Designing a minibinder against eukaryotic translation initiation factor 5A

How does a small helical protein grip a surface that is both greasy and charged? That was the problem at this site on eukaryotic translation initiation factor 5A, where methionines and phenylalanines lay among acidic side chains. All structures here were computed, and whether a substitution raised or lowered binding was likewise a prediction, unchecked by measurement.

Target sequence: MADEIHDDENFQTGDSGASSTFPKQCSALRKNEHALLKGRPCKIVEMSTSKTGKHGHAKVHLVGIDIFTGKKYEDVCPSTHNMDVPFVKRKDFQLMAINDDGYVALLDMDSFEEKSDLKLPDGELGQQIKDVFEKDESGILITVVSAMGEEAIMAYKNMPKD

Starting binder: GPSIQEVKALVEEWLERNPRAREMLRRGEGFDELVDAITELYKELVEFKEREERQFRRRARAALRHLHKKMAEAEAAAQ

Folding the sequences together gives this model.
Amino acid sequence: MADEIHDDENFQTGDSGASSTFPKQCSALRKNEHALLKGRPCKIVEMSTSKTGKHGHAKVHLVGIDIFTGKKYEDVCPSTHNMDVPFVKRKDFQLMAINDDGYVALLDMDSFEEKSDLKLPDGELGQQIKDVFEKDESGILITVVSAMGEEAIMAYKNMPKD
Amino acid sequence: GPSIQEVKALVEEWLERNPRAREMLRRGEGFDELVDAITELYKELVEFKEREERQFRRRARAALRHLHKKMAEAEAAAQ
């Protein structure tokens, strides 16, 4: 067994690829799960399986929607191969301020620390958030979705009254 | 927040205390335009101040909510 010199004890790479995805057999994926398609974190919206050879070498055809951009992606994967599945995180923050430059102040209600590195989304969602925040007295929660080193504001809702 | 009418009242009050300025402005062709410009500037400043007060109030309420949560957690831990 040829060993590549102690297995990369000297390989100081970062890391982040392994921590941002996990492998899953292509045939084990289901609709509404996530998969990395063409390098993008996608939600699987359609899938089908076909046999294309004598020996049962099935292939899985996946169609997914990029969770951030909404763009459609497709890929074909041998059913026995692994695909990368992104870890997708959702967390709610209280909206504290909308700055003139479009950045927002989001309060993590568990740690009581503020997050300031996101802008309001363009388009209808961003305008809705501005409108409801202007009239708000009880609090607005912002849902932030994170995957593969990307983050975006994806939803809002009123805080429960208290 | 102050209305544009409240802002105009403040400007008129200032002009009453400064009759020379009032007379000079009244004779000038830009008197109405000057009053309008000052009114809009004041309104913008008031809106800024109101925005800052709202932000402070939101943070104060959030801090009180967080404190209440911590007190409830401490009571539960003590039984």
């Amino acid at each position: 067994m040829a060993d590549e010199i102690h297995d990369d004890e000297n390989f100081q790479t970062g890391d982040s690829g392994a921590s941002s995805t996990f492998p899953k057999q292509c045939s084990a994926l289901r609709k509404n799960e996530h998969a990395l398609l063409k390098g993008r974190p996608c939600k699987i919206v359609e899938m089908s399986t076909s046999k294309t050879g004598k020996h049962g070498h099935a292939k899985v055809h996946l169609v997914g929607i990029d969770i951030f951009t909404g763009k459609k992606y497709e890929d074909v994967c041998p059913s026995t191969h692994n695909m990368d599945v992104p870890f997708v995180k959702r967390k709610d923050f209280q909206l504290m301020a909308i700055n003139d430059d479009g950045y927002v102040a989001l309060l993590d209600m568990d740690s009581f620390e503020e997050k300031s590195d996101l802008k309001l989304p363009d388009g209808e969602l961003g305008q809705q958030i501005k409108d409801v925040f202007e009239k708000d007295e009880s609090g607005i929660l912002i849902t932030v979705v994170s995957a593969m080193g990307e983050e975006a504001i994806m939803a809002y809702k009123n805080m429960p009254k208290d | 927040g102050p209305s544009i009418q409240e802002v105009k009242a403040l400007v008129e009050e200032w002009l009453e205390r400064n009759p020379r300025a009032r007379e000079m402005l009244r004779r000038g062709e830009g008197f109405d335009e000057l009053v309008d410009a000052i009114t809009e500037l004041y309104k913008e400043l008031v809106e800024f101040k109101e925005r800052e007060e709202r932000q402070f109030r939101r943070r104060a309420r959030a801090a009180l909510r967080h404190l209440h949560k911590k007190m409830a957690e401490a009571e539960a831990a003590a039984q």

1. We began with H66I in the binder's fourth helix, where the histidine rested against the target's F112. This design ranked lower than the start and had no reliable bound model. Perhaps a branched side chain suited the helix, or the neighbouring aromatic ring, less well than a flat one.

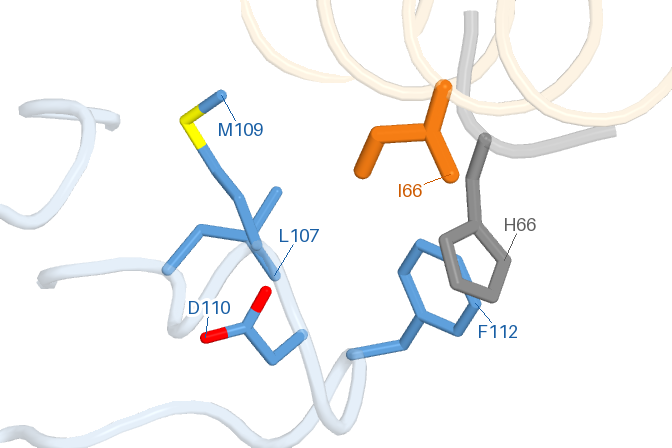
H66I is shown near target M109, D110 and F112, with the old side chain gray, the new one orange and target residues blue. Here and below, any dashes link polar atoms that lie close in one sampled model; the discussion ignores those that don't recur across predictions.

2. On the same helix, R59F replaced an arginine that lay against target M96 and formed a salt bridge with target E114. The predicted gain was large, making this the best design so far. Phenylalanine kept the M96 contact without the salt bridge, suggesting that a nonpolar ring suited the methionine. The binder's first helix also engaged target F112, through packing by I4 and K8 and a hydrogen bond from Q5 to its backbone. Meanwhile, binder A63 eased away from F112, and binder R65 lost its hydrogen bond to target Q94.

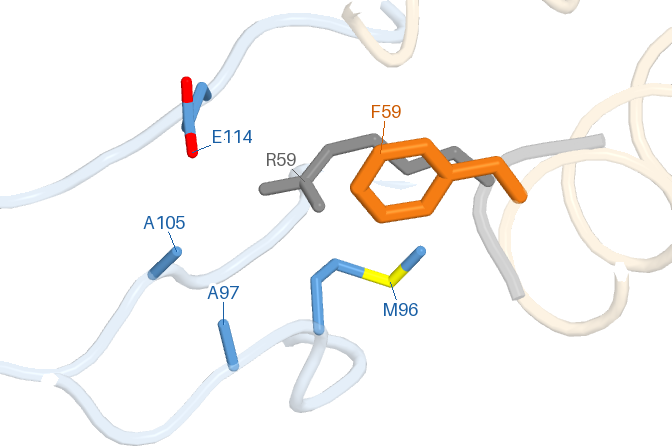
R59F is shown with target M96, A97, A105 and E114.

3. With R59F carried forward, F48L changed a binder loop residue that had no lasting contact with the target. Predicted affinity was far lower, and the binder could not be placed with confidence. Interface contacts did not explain this, though the ring may have supported the binder's own fold.

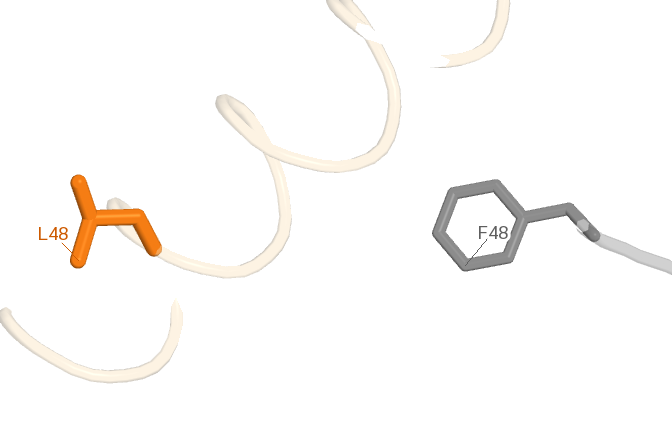
F48L is overlaid on the earlier design's pose, with no target residue near enough to draw.

4. Next came R54K/R61M in the fourth helix, where R54 grazed target E134 and R61 formed a salt bridge with target D162. The pair greatly underperformed the best design so far in silico. K54 hydrogen-bonded to the E134 backbone, but M61 found no steady partner, and binder F31 also lost contact with D162. Losing the charge pair was a plausible cause, although neither substitution was tested alone.

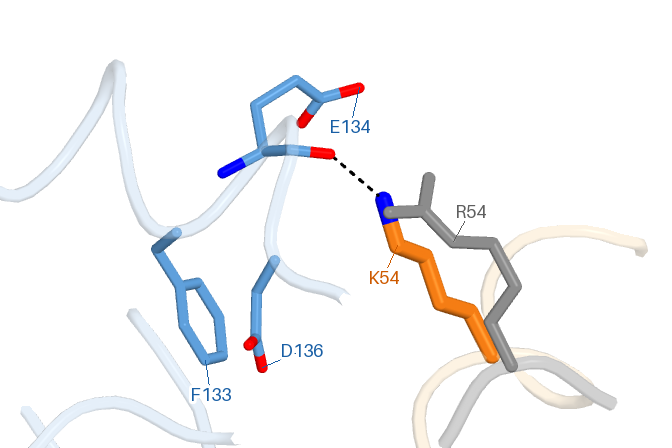
R54K is shown with target F133, E134 and D136.

5. D32S/H66E combined a change in the third helix, where D32 made no consistent target contact, with one at H66, which now touched target F112 and hydrogen-bonded to the backbone of target M109. The result was a large predicted loss. No dependable pose emerged, and one possible reason was the new negative charge near target D110.

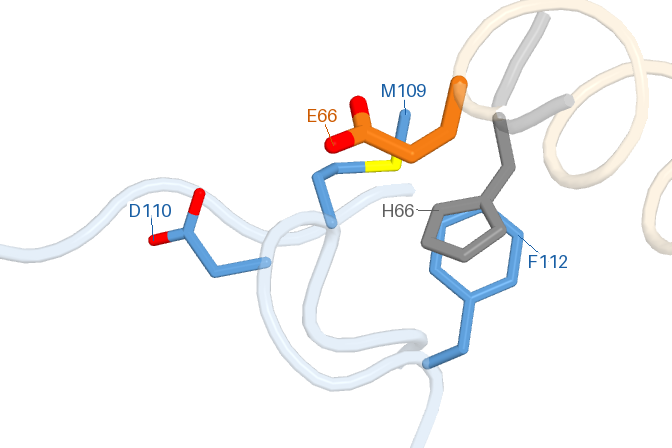
H66E is shown with target M109, D110 and F112.

6. F31H/H66T replaced the same histidine along with the third-helix phenylalanine that leaned on target D162. This design ranked far lower than the best so far, and its placement was uncertain. Threonine, like isoleucine, branches close to the backbone and offers no ring, but either substitution could have been responsible.

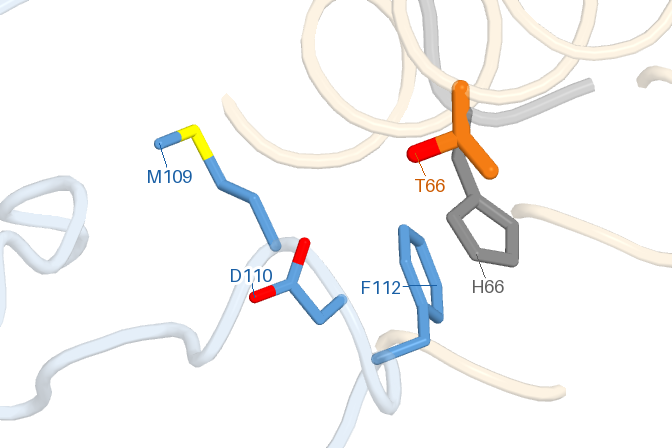
H66T is shown beside target M109, D110 and F112.

7. In F31N/F59Y, the binder phenylalanines touching target D162 and M96, respectively, both became more polar. Predicted affinity fell sharply. Yet N31 hydrogen-bonded to D162, Y59 stayed on M96, and binder I4 and Q55 gained contacts, while binder R65 lost its hydrogen bond to the backbone of target S138. The cost of burying polar groups may have outweighed the additions, though the two effects could not be separated.

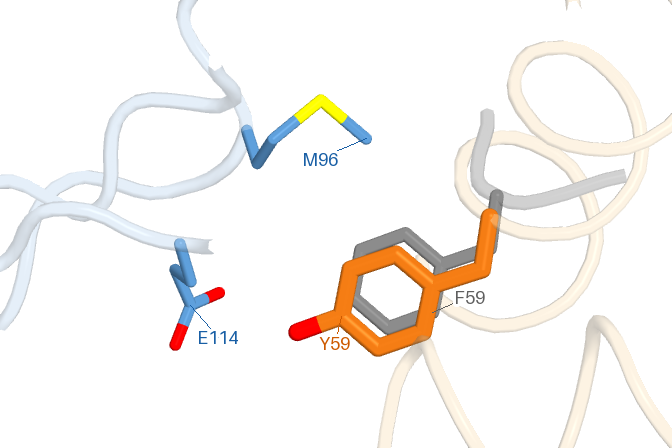
F59Y is shown with target M96 and E114.

8. H66E was then made alone, replacing the histidine that contacted target M109 and F112. It gave a large predicted loss. Glutamate still touched F112 but made no hydrogen bond to the M109 backbone. Binder K69 took over that bond and lost its salt bridge to target D110. This substitution was therefore damaging by itself, probably because it put a carboxylate beside an acidic loop.

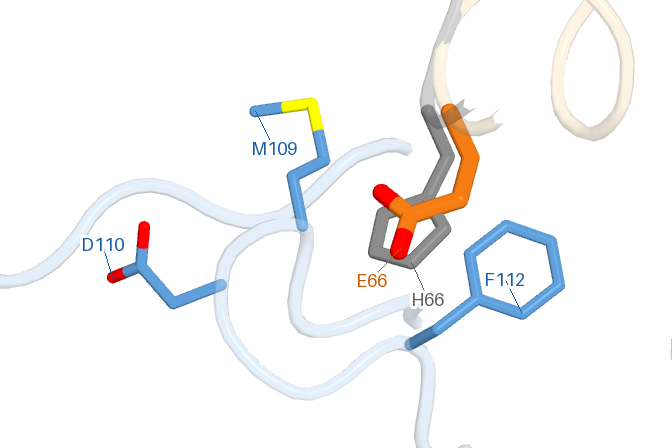
The single substitution H66E is shown near target M109, D110 and F112.

9. I4Q/A63M approached target F112 from two helices: I4 in the first lay against it, and A63 in the fourth only brushed it. The design ranked far below the best so far. Q4 hydrogen-bonded to target E114, binder M63 and F59 met F112, and binder R51 paired with target D100. However, binder Q5 and K8 let go of F112, and H66 lost its bond to target M109. The added bulk or the added polarity may have unseated the first helix.

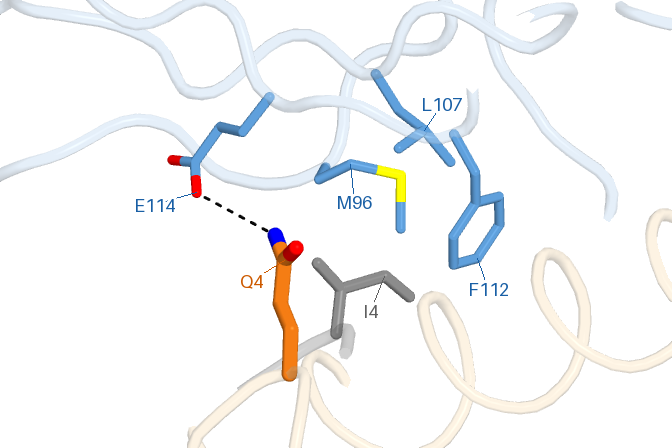
I4Q is shown with target M96, L107, F112 and E114.

10. A62S/H66D changed a fourth-helix alanine lightly touching target Q94, M96, L107 and F112, together with the histidine beside target M109 and F112. It underperformed by a wide margin in silico, yielding no trustworthy complex. Aspartate plausibly shared glutamate's charge problem, and serine may have been a poor match for largely nonpolar surroundings.

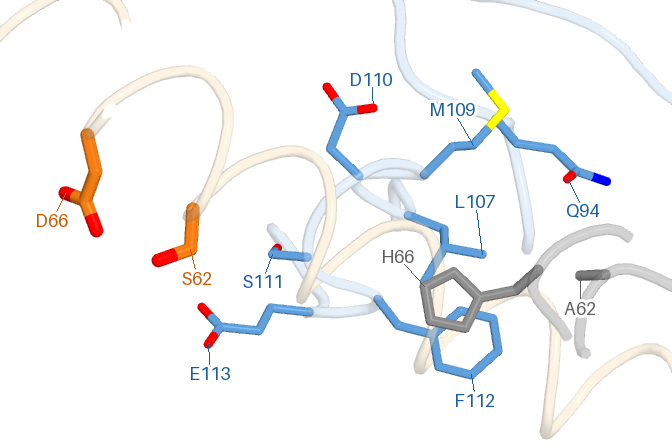
A62S/H66D is overlaid on the earlier design's pose, near target residues including Q94, L107, D110 and F112.

11. K70Q removed a positive charge from the fourth helix, where the lysine made only glancing contact with target D110. Predicted affinity was essentially unchanged, and the substitution was not kept. Glutamine had no regular partner on the target, consistent with a peripheral position.

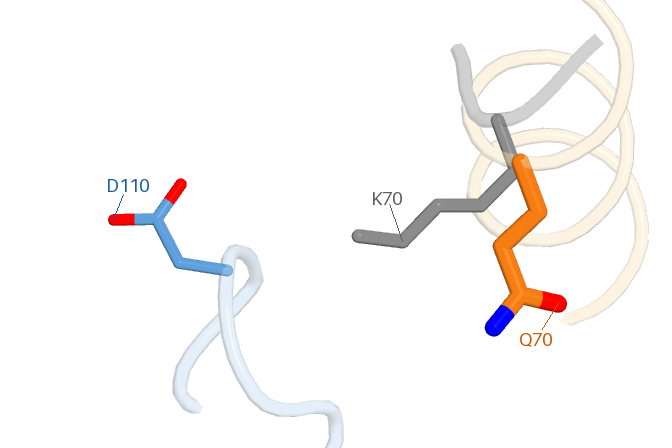
K70Q is shown with target D110.

12. Q5L/A63R replaced the first-helix glutamine bonded to the backbone of target F112 and the alanine that skimmed the same residue. A large predicted loss followed, with no reliable bound arrangement. Leucine's side chain cannot make that hydrogen bond, and arginine may have crowded the interface, so either could have contributed.

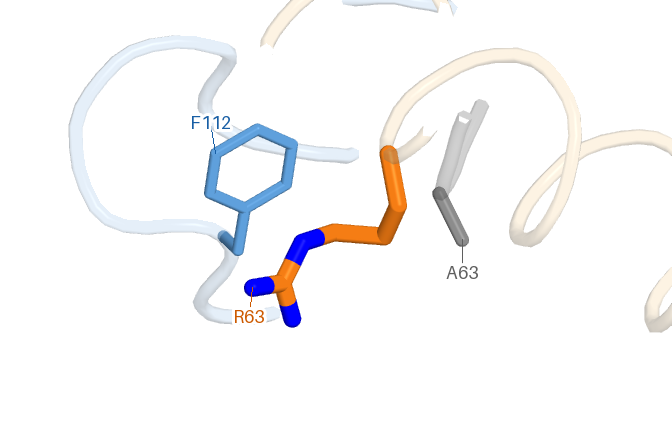
A63R is shown with target F112.

13. K49S/H66F altered a loop lysine without persistent target contact and the histidine touching target M109 and F112. This design ranked higher and became the best so far. S49 remained unengaged, while F66 gave up the M109 hydrogen bond and settled against target S111 and F112. Binder R58 gained a hydrogen bond to the backbone of target M96. Aromatic packing was an appealing explanation, since no ringless replacement at 66 had helped, but a contribution from K49S could not be excluded.

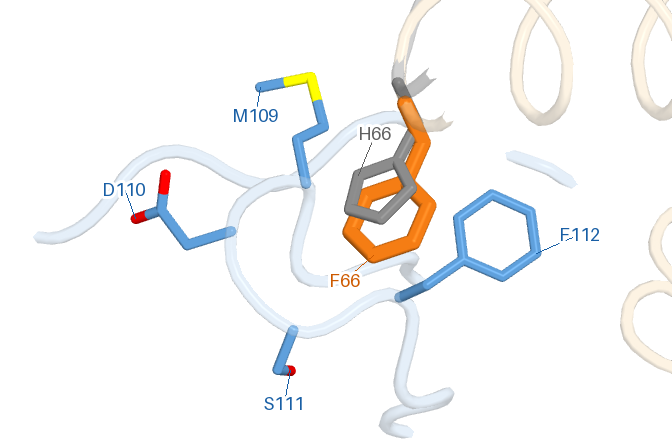
H66F is shown with target M109, D110, S111 and F112.

14. On that background, R65K/F66P changed two neighbours in the fourth helix. R65 had touched target M159, bonded to the S138 backbone and paired with D162, while F66 had covered target S111 and F112. Predicted affinity was far lower. K65 retained only the salt bridge, P66 made no steady contact, and binder F31 and K69 lost their respective target partners, D162 and D110. Proline probably disturbed the helix, although lysine's more limited hydrogen bonding may also have mattered.

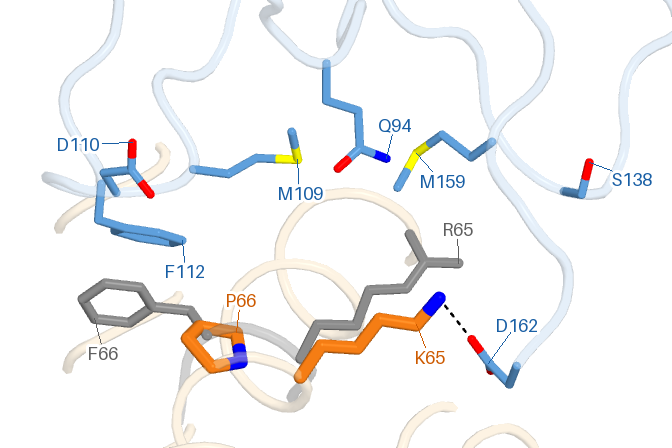
R65K/F66P is shown with target residues including D110, F112, S138, M159 and D162.

15. R58L replaced a fourth-helix arginine that lay across target M96 and F133, bonded to the M96 backbone and paired with target D136. It ranked about level with the best design so far and was not adopted. Leucine preserved only the packing, while binder R54 gained contact with target E134 and hydrogen bonds to the backbones of F133 and D136. Those additions may have compensated, or packing may have been the main job at 58.

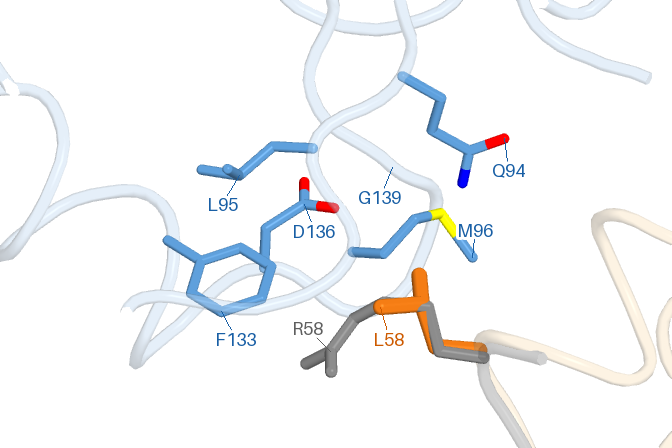
R58L is shown with target residues including M96, F133 and D136.

The overall best was design 13, which carried K49S/R59F/H66F, ranked far higher than the start and had a confidently modelled interface.

Final binder: GPSIQEVKALVEEWLERNPRAREMLRRGEGFDELVDAITELYKELVEFSEREERQFRRFARAALRFLHKKMAEAEAAAQ

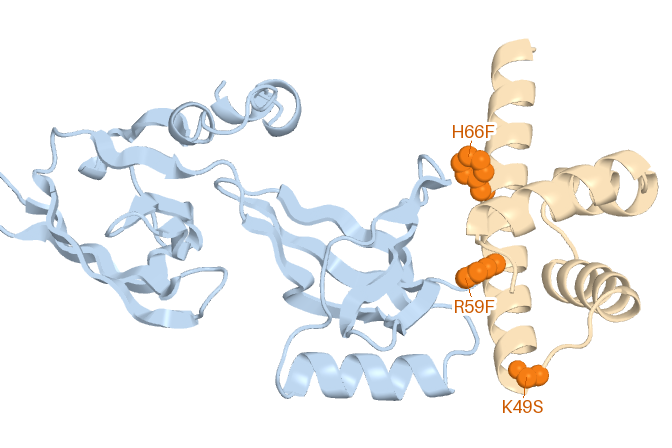
The final complex is shown with the target pale blue, the binder pale orange and the K49S/R59F/H66F side chains as orange spheres.

So what did this target want? The predictions favored phenylalanine at binder position 59 against target M96 and, with less direct evidence, at 66 against target F112. Binder I4, Q5, K8 and a small A63 completed the contacts around F112. Binder R61 and R65 supplied positive charge to target D162, with binder F31 alongside, and binder K69 did the same for target D110. Position 58 accepted arginine or leucine against target M96 and F133.

The predictions argued against isoleucine or an acid at binder position 66, and against trading the loop residue F48 for leucine. From paired substitutions only, they also cautioned against proline at 66, bulk at 63, loss of charge at 61, and more polar side chains at 4, 31, 59 and 62.